A protein surface that mixes oily side chains with charged and polar ones poses a chemical problem: a binder must cover the former without stranding the latter away from water. Here that surface belongs to an antitoxin VbhA domain-containing protein from Cyanobacteriota, and the partner is an 84-residue helical minibinder. All structures and outcomes below come from modelling, so they are plausible but untested by experiment.

Target: MNRIRDVVQKALATGYLTVEAENQLRQLLTTRYDLEDFNAFMALQEAAMTGKVKQESRERCGIK

Starting binder: PTIKEQLEELKRFMEAGGAHMPIYSDINNIRVDAKNVGDKKLVRQLSVALDKLKPVVSQNLSEEEIEEKMSEILDIIEQAIKDQ

Co-folded model of the target and the binder:
Amino acid sequence: MNRIRDVVQKALATGYLTVEAENQLRQLLTTRYDLEDFNAFMALQEAAMTGKVKQESRERCGIK
Amino acid sequence: PTIKEQLEELKRFMEAGGAHMPIYSDINNIRVDAKNVGDKKLVRQLSVALDKLKPVVSQNLSEEEIEEKMSEILDIIEQAIKDQ
Repeated sequence: MNRIRDVVQKALATGYLTVEAENQLRQLLTTRYDLEDFNAFMALQEAAMTGKVKQESRERCGIK
Repeated sequence: PTIKEQLEELKRFMEAGGAHMPIYSDINNIRVDAKNVGDKKLVRQLSVALDKLKPVVSQNLSEEEIEEKMSEILDIIEQAIKDQ
């Protein structure tokens, strides 16, 4: 998976964002991205906030 | 790491000139944590920060406007750290 939109679509379809996928997105976001990749990323952010996508990074960390 | 520790790490990343979309992701991740622990004030603070960052990441701003927005966002993060 080499594009932001591809990583996002997999996370939305499975409902789960792995630490590996999150790190990959972070690297891709430091490079040039088009409007489709931007919108996909924003949709993922909303899905994470509403709980539609669970993030491995947030489930493993103890919340104080 | 604790929410305070995450905010402090974010502040360091922003001060080091971190890329804006990774900053957006970091703020939203902390907002998810804040929601999960029921810290409604922090959720509101971070939501304001994300609203300010959205025009920056959409690349519709001048260099001067970006610097002003990033300064405003950093102020929000610093206040959130103090509130922890």

Each trial mutates the binder and compares it with the reference, the best design so far.

## Trial 1

Do Pro1Met and Ser25Tyr together improve predicted binding?

Prediction: Yes, they do, and both enter the reference. In helix 2, Ser25 touches only the target's Phe41, whereas tyrosine also reaches its Glu22, Leu25, Arg26, Leu29 and Gln45. Met1, at the chain's start, merely grazes target Ile63. The ring's broad coverage is the likelier cause, though neither mutation is tested alone.

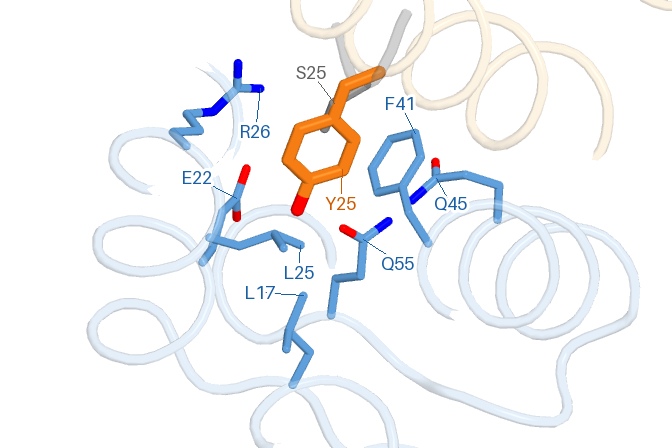
Ser25Tyr with target Glu22, Leu25, Arg26 and Phe41; the old side chain is gray, the new one orange and target residues blue. Each close-up shows one of several predicted models, with close polar atoms joined by dashes; the description keeps to bonds found in a majority of the models.

## Trial 2

Is the modelled effect of Met21Arg with Val32Ala on affinity enhancing, neutral or detrimental?

Prediction: Strongly detrimental, with no reliable bound structure. In the reference, Met21 rests against the target's Leu29, Tyr33, Phe38 and Phe41, and Val32 against its Ala48 and Met49. Adding charge to one oily patch and shrinking the cover on another could each do harm.

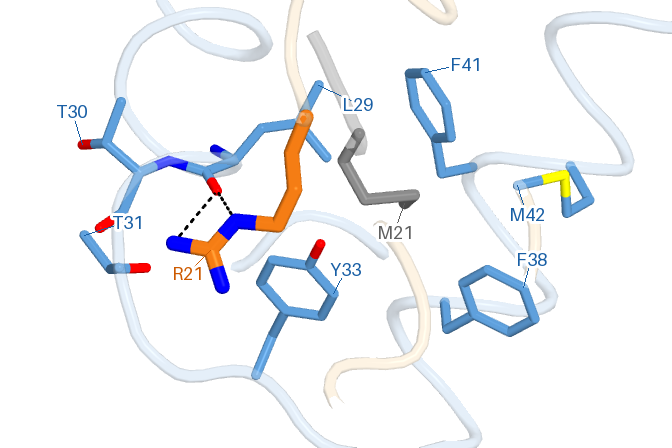
Met21Arg with target Leu29, Tyr33, Phe38 and Phe41.

## Trial 3

Would Asn28Asp be expected to bind better or worse than the reference?

Prediction: Far worse. Asn28, midway along helix 2, hydrogen-bonds to both the side chain and backbone of target Gln45. Aspartate keeps the side-chain bond but loses the other, and binder Tyr24 loses touch with Gln45. A negative charge is probably costly in this sheltered spot.

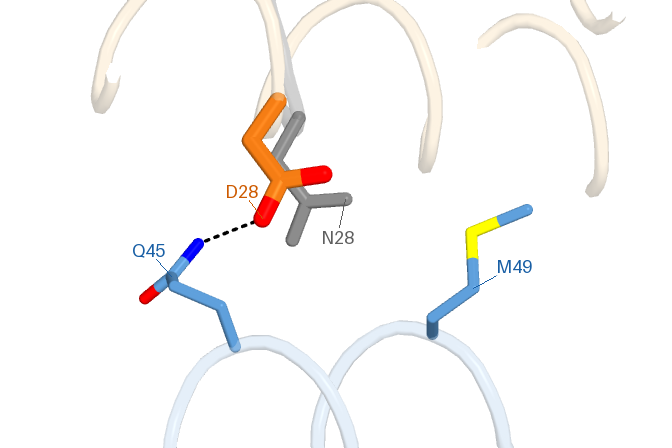
Asn28Asp with target Gln45 and Met49.

## Trial 4

Which label fits Tyr25Asp: beneficial, detrimental or neutral?

Prediction: Highly detrimental. Aspartate forms a salt bridge with target Arg26 and a hydrogen bond with Gln45, but gives up the ring's contacts with Leu25 and Leu29 and sits near the like-charged Glu22. Lost packing and repulsion apparently outweigh the new bonds.

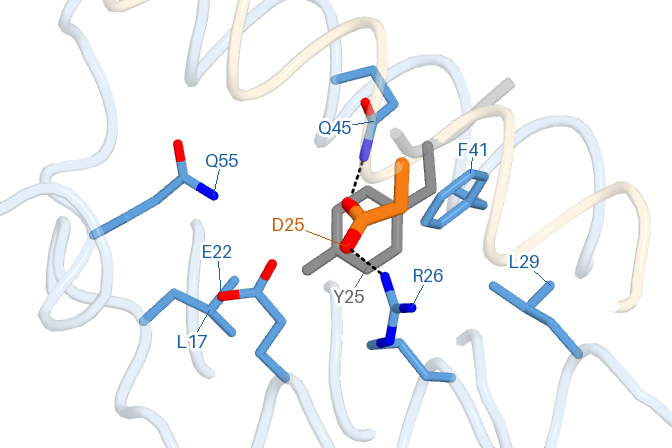
Tyr25Asp with target Glu22, Arg26, Leu29 and Gln45.

## Trial 5

Does Val57Leu make this a better binder in the model?

Prediction: Yes, and it is carried forward. Both side chains, on helix 3, lie against target Phe38, but with leucine the binder's backbone also hydrogen-bonds to target Tyr33. The longer aliphatic chain may fit this aromatic edge more snugly.

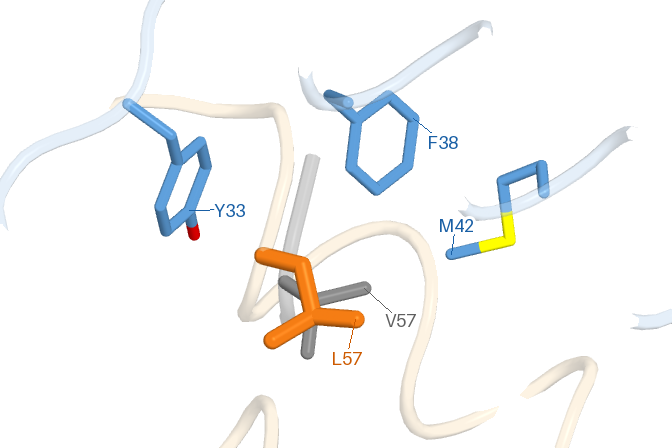
Val57Leu with target Tyr33, Phe38 and Met42.

## Trial 6

How does Asp26Glu affect computed affinity: is it enhancing, neutral or detrimental?

Prediction: Neutral, so Asp26 stays. Either acid on helix 2 forms a salt bridge with target Arg26, whose flexible side chain can presumably accommodate both lengths.

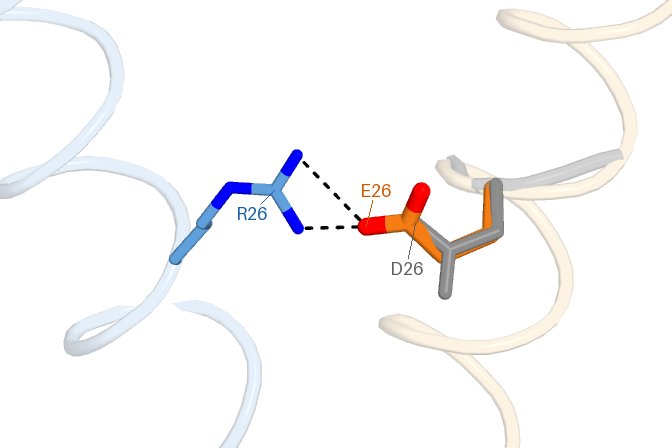
Asp26Glu with target Arg26.

## Trial 7

Is Arg44Lys predicted to bind better or worse than the reference?

Prediction: Neither; about the same, and Arg44 stays. Neither residue, on helix 3, makes lasting contact with the target. The backbone bond from binder Leu57 to target Tyr33 disappears, suggesting that it contributes little.

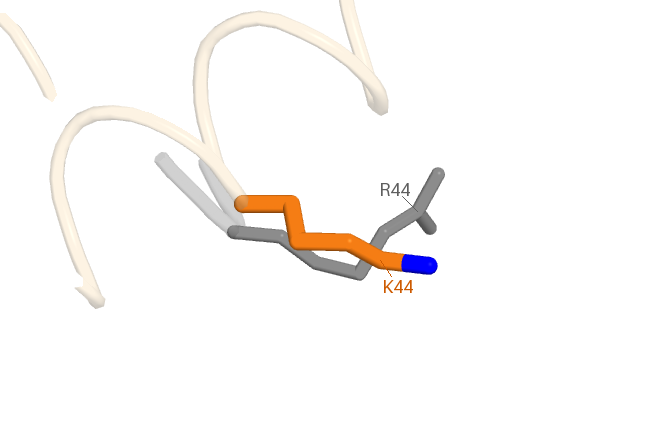
Arg44Lys, with no target residue close enough to draw.

## Trial 8

Should Thr2Ser be called beneficial, detrimental or neutral?

Prediction: Neutral, and the reference is unchanged. Both small hydroxyl residues sit in the binder's opening loop without a steady target partner, so the missing methyl group probably goes unnoticed.

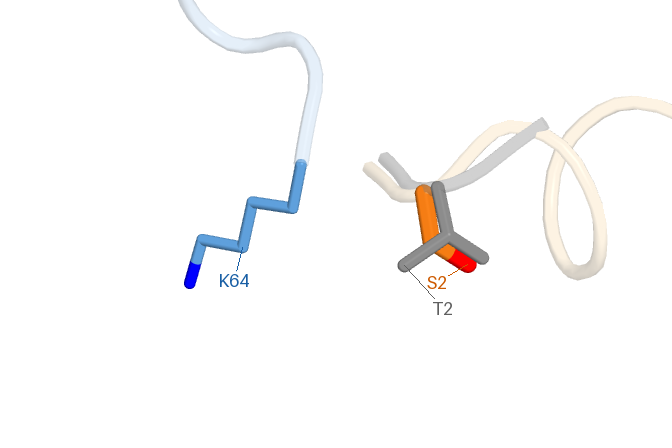
Thr2Ser with target Lys64.

## Trial 9

Do Arg31Ile and Asp33Lys together yield a better predicted binder?

Prediction: No, a far worse one. Ile31 still touches target Met49 but loses arginine's salt bridge to Glu46, while Lys33 abandons the salt bridge to target Arg58. Binder Gln6 and Asn29 also lose Arg58, and Lys35 loses its bond to Met49's backbone. Charge reversal beside Arg58 is a plausible cause, but the mutations are not separated.

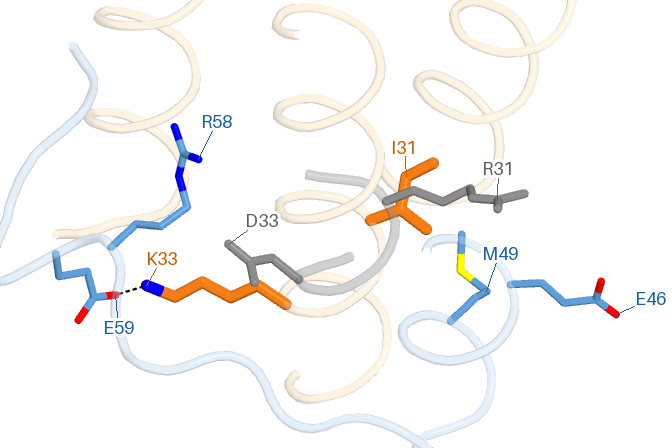
Arg31Ile and Asp33Lys with target Glu46, Met49 and Arg58.

## Trial 10

Classify the predicted effect of Tyr25Glu with Val32Met on affinity: enhancing, neutral or detrimental?

Prediction: Severely detrimental; the model cannot place the binder with confidence. In the reference, Tyr25 packs broadly and hydrogen-bonds to target Glu22 and Gln55, while Val32 meets Ala48 and Met49. Trial 4 makes an acid at position 25 suspect, though the longer methionine might also crowd its site.

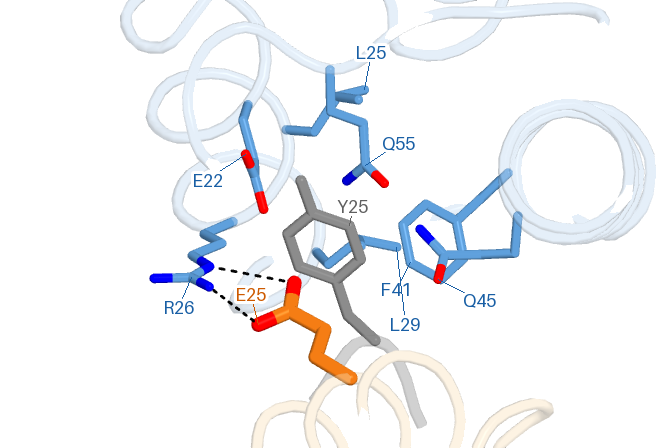
Tyr25Glu with target Glu22, Leu25, Phe41 and Gln55.

## Trial 11

Would the Pro22Glu variant bind better or worse than the reference, as modelled?

Prediction: Better, and it becomes the reference. Near the start of helix 2, proline's contact with target Leu29 gives way to a salt bridge with Arg26, and binder Ala19 settles against target Thr30. An acid here can likely reach the arginine without sacrificing much packing.

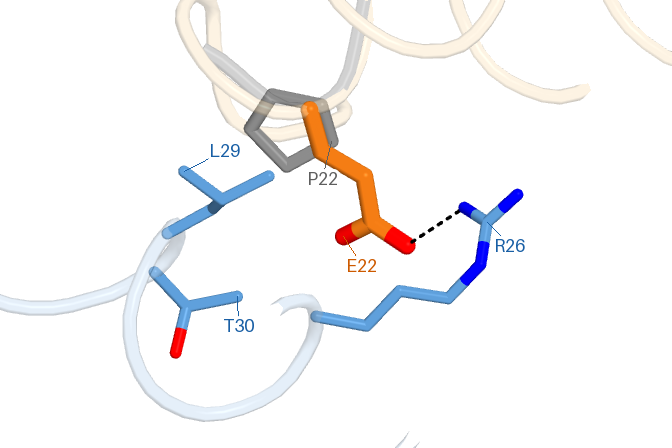
Pro22Glu with target Arg26, Leu29 and Thr30.

## Trial 12

Choose one label for Asn28Ser: beneficial, detrimental or neutral.

Prediction: Neutral, so Asn28 is retained. Serine still touches and hydrogen-bonds to target Gln45, but drops the bond to its backbone. Aspartate lost that same bond in trial 3, which points to charge as the problem there.

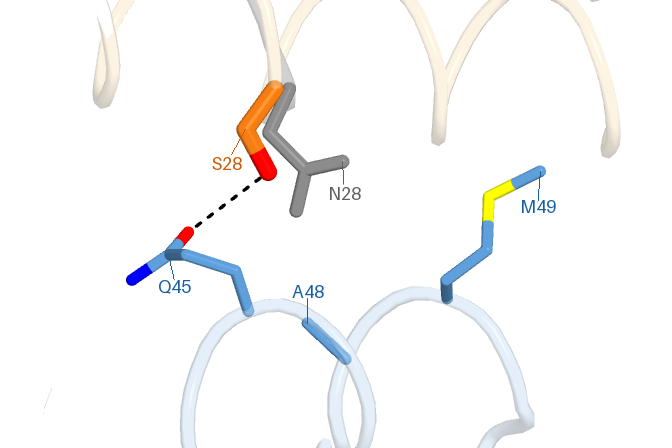
Asn28Ser with target Gln45, Ala48 and Met49.

## Trial 13

Does Ala19Ser combined with Arg31Tyr strengthen predicted binding?

Prediction: No, it weakens it. In the loop before helix 2, Ala19 rests on target Thr30, whereas serine only brushes Leu29. Tyr31, like arginine, touches target Met49; binder Asn28 gains that contact, but Val32 and Lys35 lose it. Either the loosened loop or the rearranged packing could be responsible.

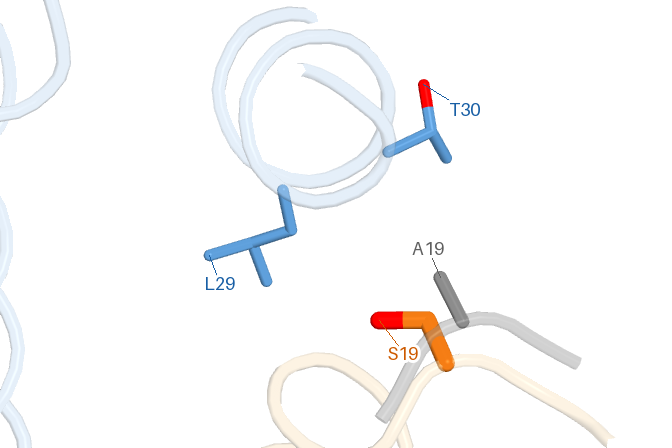
Ala19Ser with target Leu29 and Thr30.

## Trial 14

Is Leu57Phe enhancing, neutral or detrimental to computed affinity?

Prediction: Detrimental. Phenylalanine keeps target Phe38 and adds Met42, but the backbone bond to Tyr33 goes, as does binder Ser58's contact with Phe38. Other contacts appear, including binder Met21 with Phe38, so the tally does not explain the result. The rigid ring may simply fit less well than leucine.

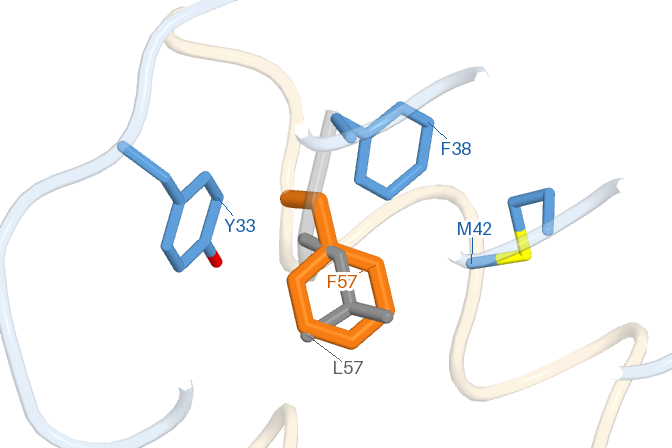
Leu57Phe with target Tyr33, Phe38 and Met42.

## Trial 15

Should Tyr24Pro bind better or worse than the reference, according to the model?

Prediction: Far worse, and no dependable complex emerges. Tyr24 covers the target's Phe41, Met42 and Gln45. Proline removes that aromatic surface and, lacking a backbone NH, may also distort helix 2.

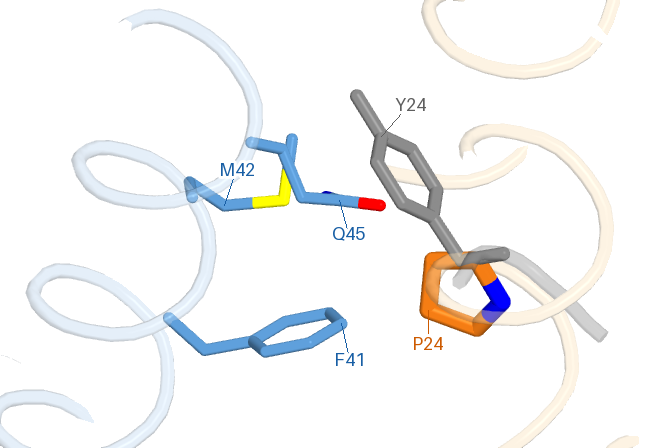
Tyr24Pro with target Phe41, Met42 and Gln45.

## Trial 16

Which describes Met21Asp: beneficial, detrimental or neutral?

Prediction: Markedly detrimental. Aspartate still touches target Leu29 and hydrogen-bonds to Tyr33, but loses methionine's packing on Tyr33 and Phe41. Binder Ala19 and Tyr25 shed contacts too. A hydrogen bond seemingly cannot pay for placing charge in this hydrophobic patch.

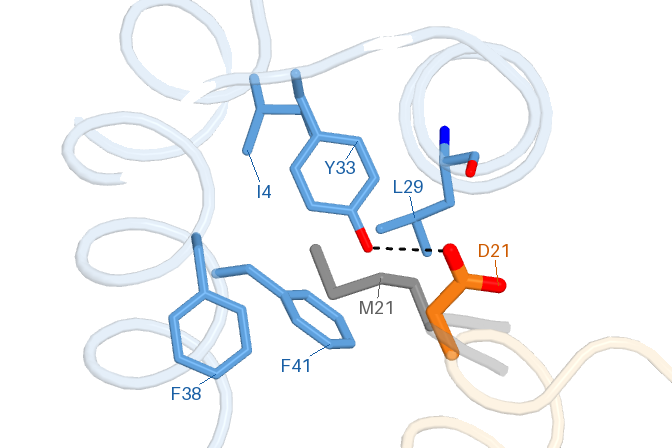
Met21Asp with target Leu29, Tyr33 and Phe41.

## What the target wants

The best design comes from trial 11 and carries Pro1Met, Pro22Glu, Ser25Tyr and Val57Leu. It is predicted to bind far better than the start, with a confidently modelled interface.

Final binder: MTIKEQLEELKRFMEAGGAHMEIYYDINNIRVDAKNVGDKKLVRQLSVALDKLKPVLSQNLSEEEIEEKMSEILDIIEQAIKDQ

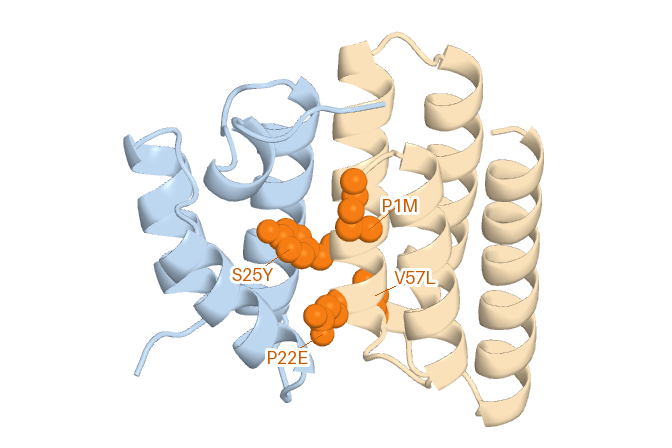
The final complex, with the target pale blue, the binder pale orange and side chains that differ from the start as orange spheres.

The predictions favor a hydrophobic centre, with binder Met21, Tyr24 and Tyr25 covering the target's surface around Leu29 and Phe41. Beside it, leucine suits position 57 better than valine or phenylalanine against target Phe38. Position 28 needs an uncharged polar partner for target Gln45, either asparagine or serine.

Acids are favored at the rim, where binder positions 22 and 26 meet target Arg26. Binder Asp33, paired with target Arg58, and Val32, against target Met49, also look worth keeping, though both are changed only alongside other mutations. Conservative swaps at positions 2 and 44 make little difference. The predictions argue against acids at 21, 25 and 28, and against proline at 24.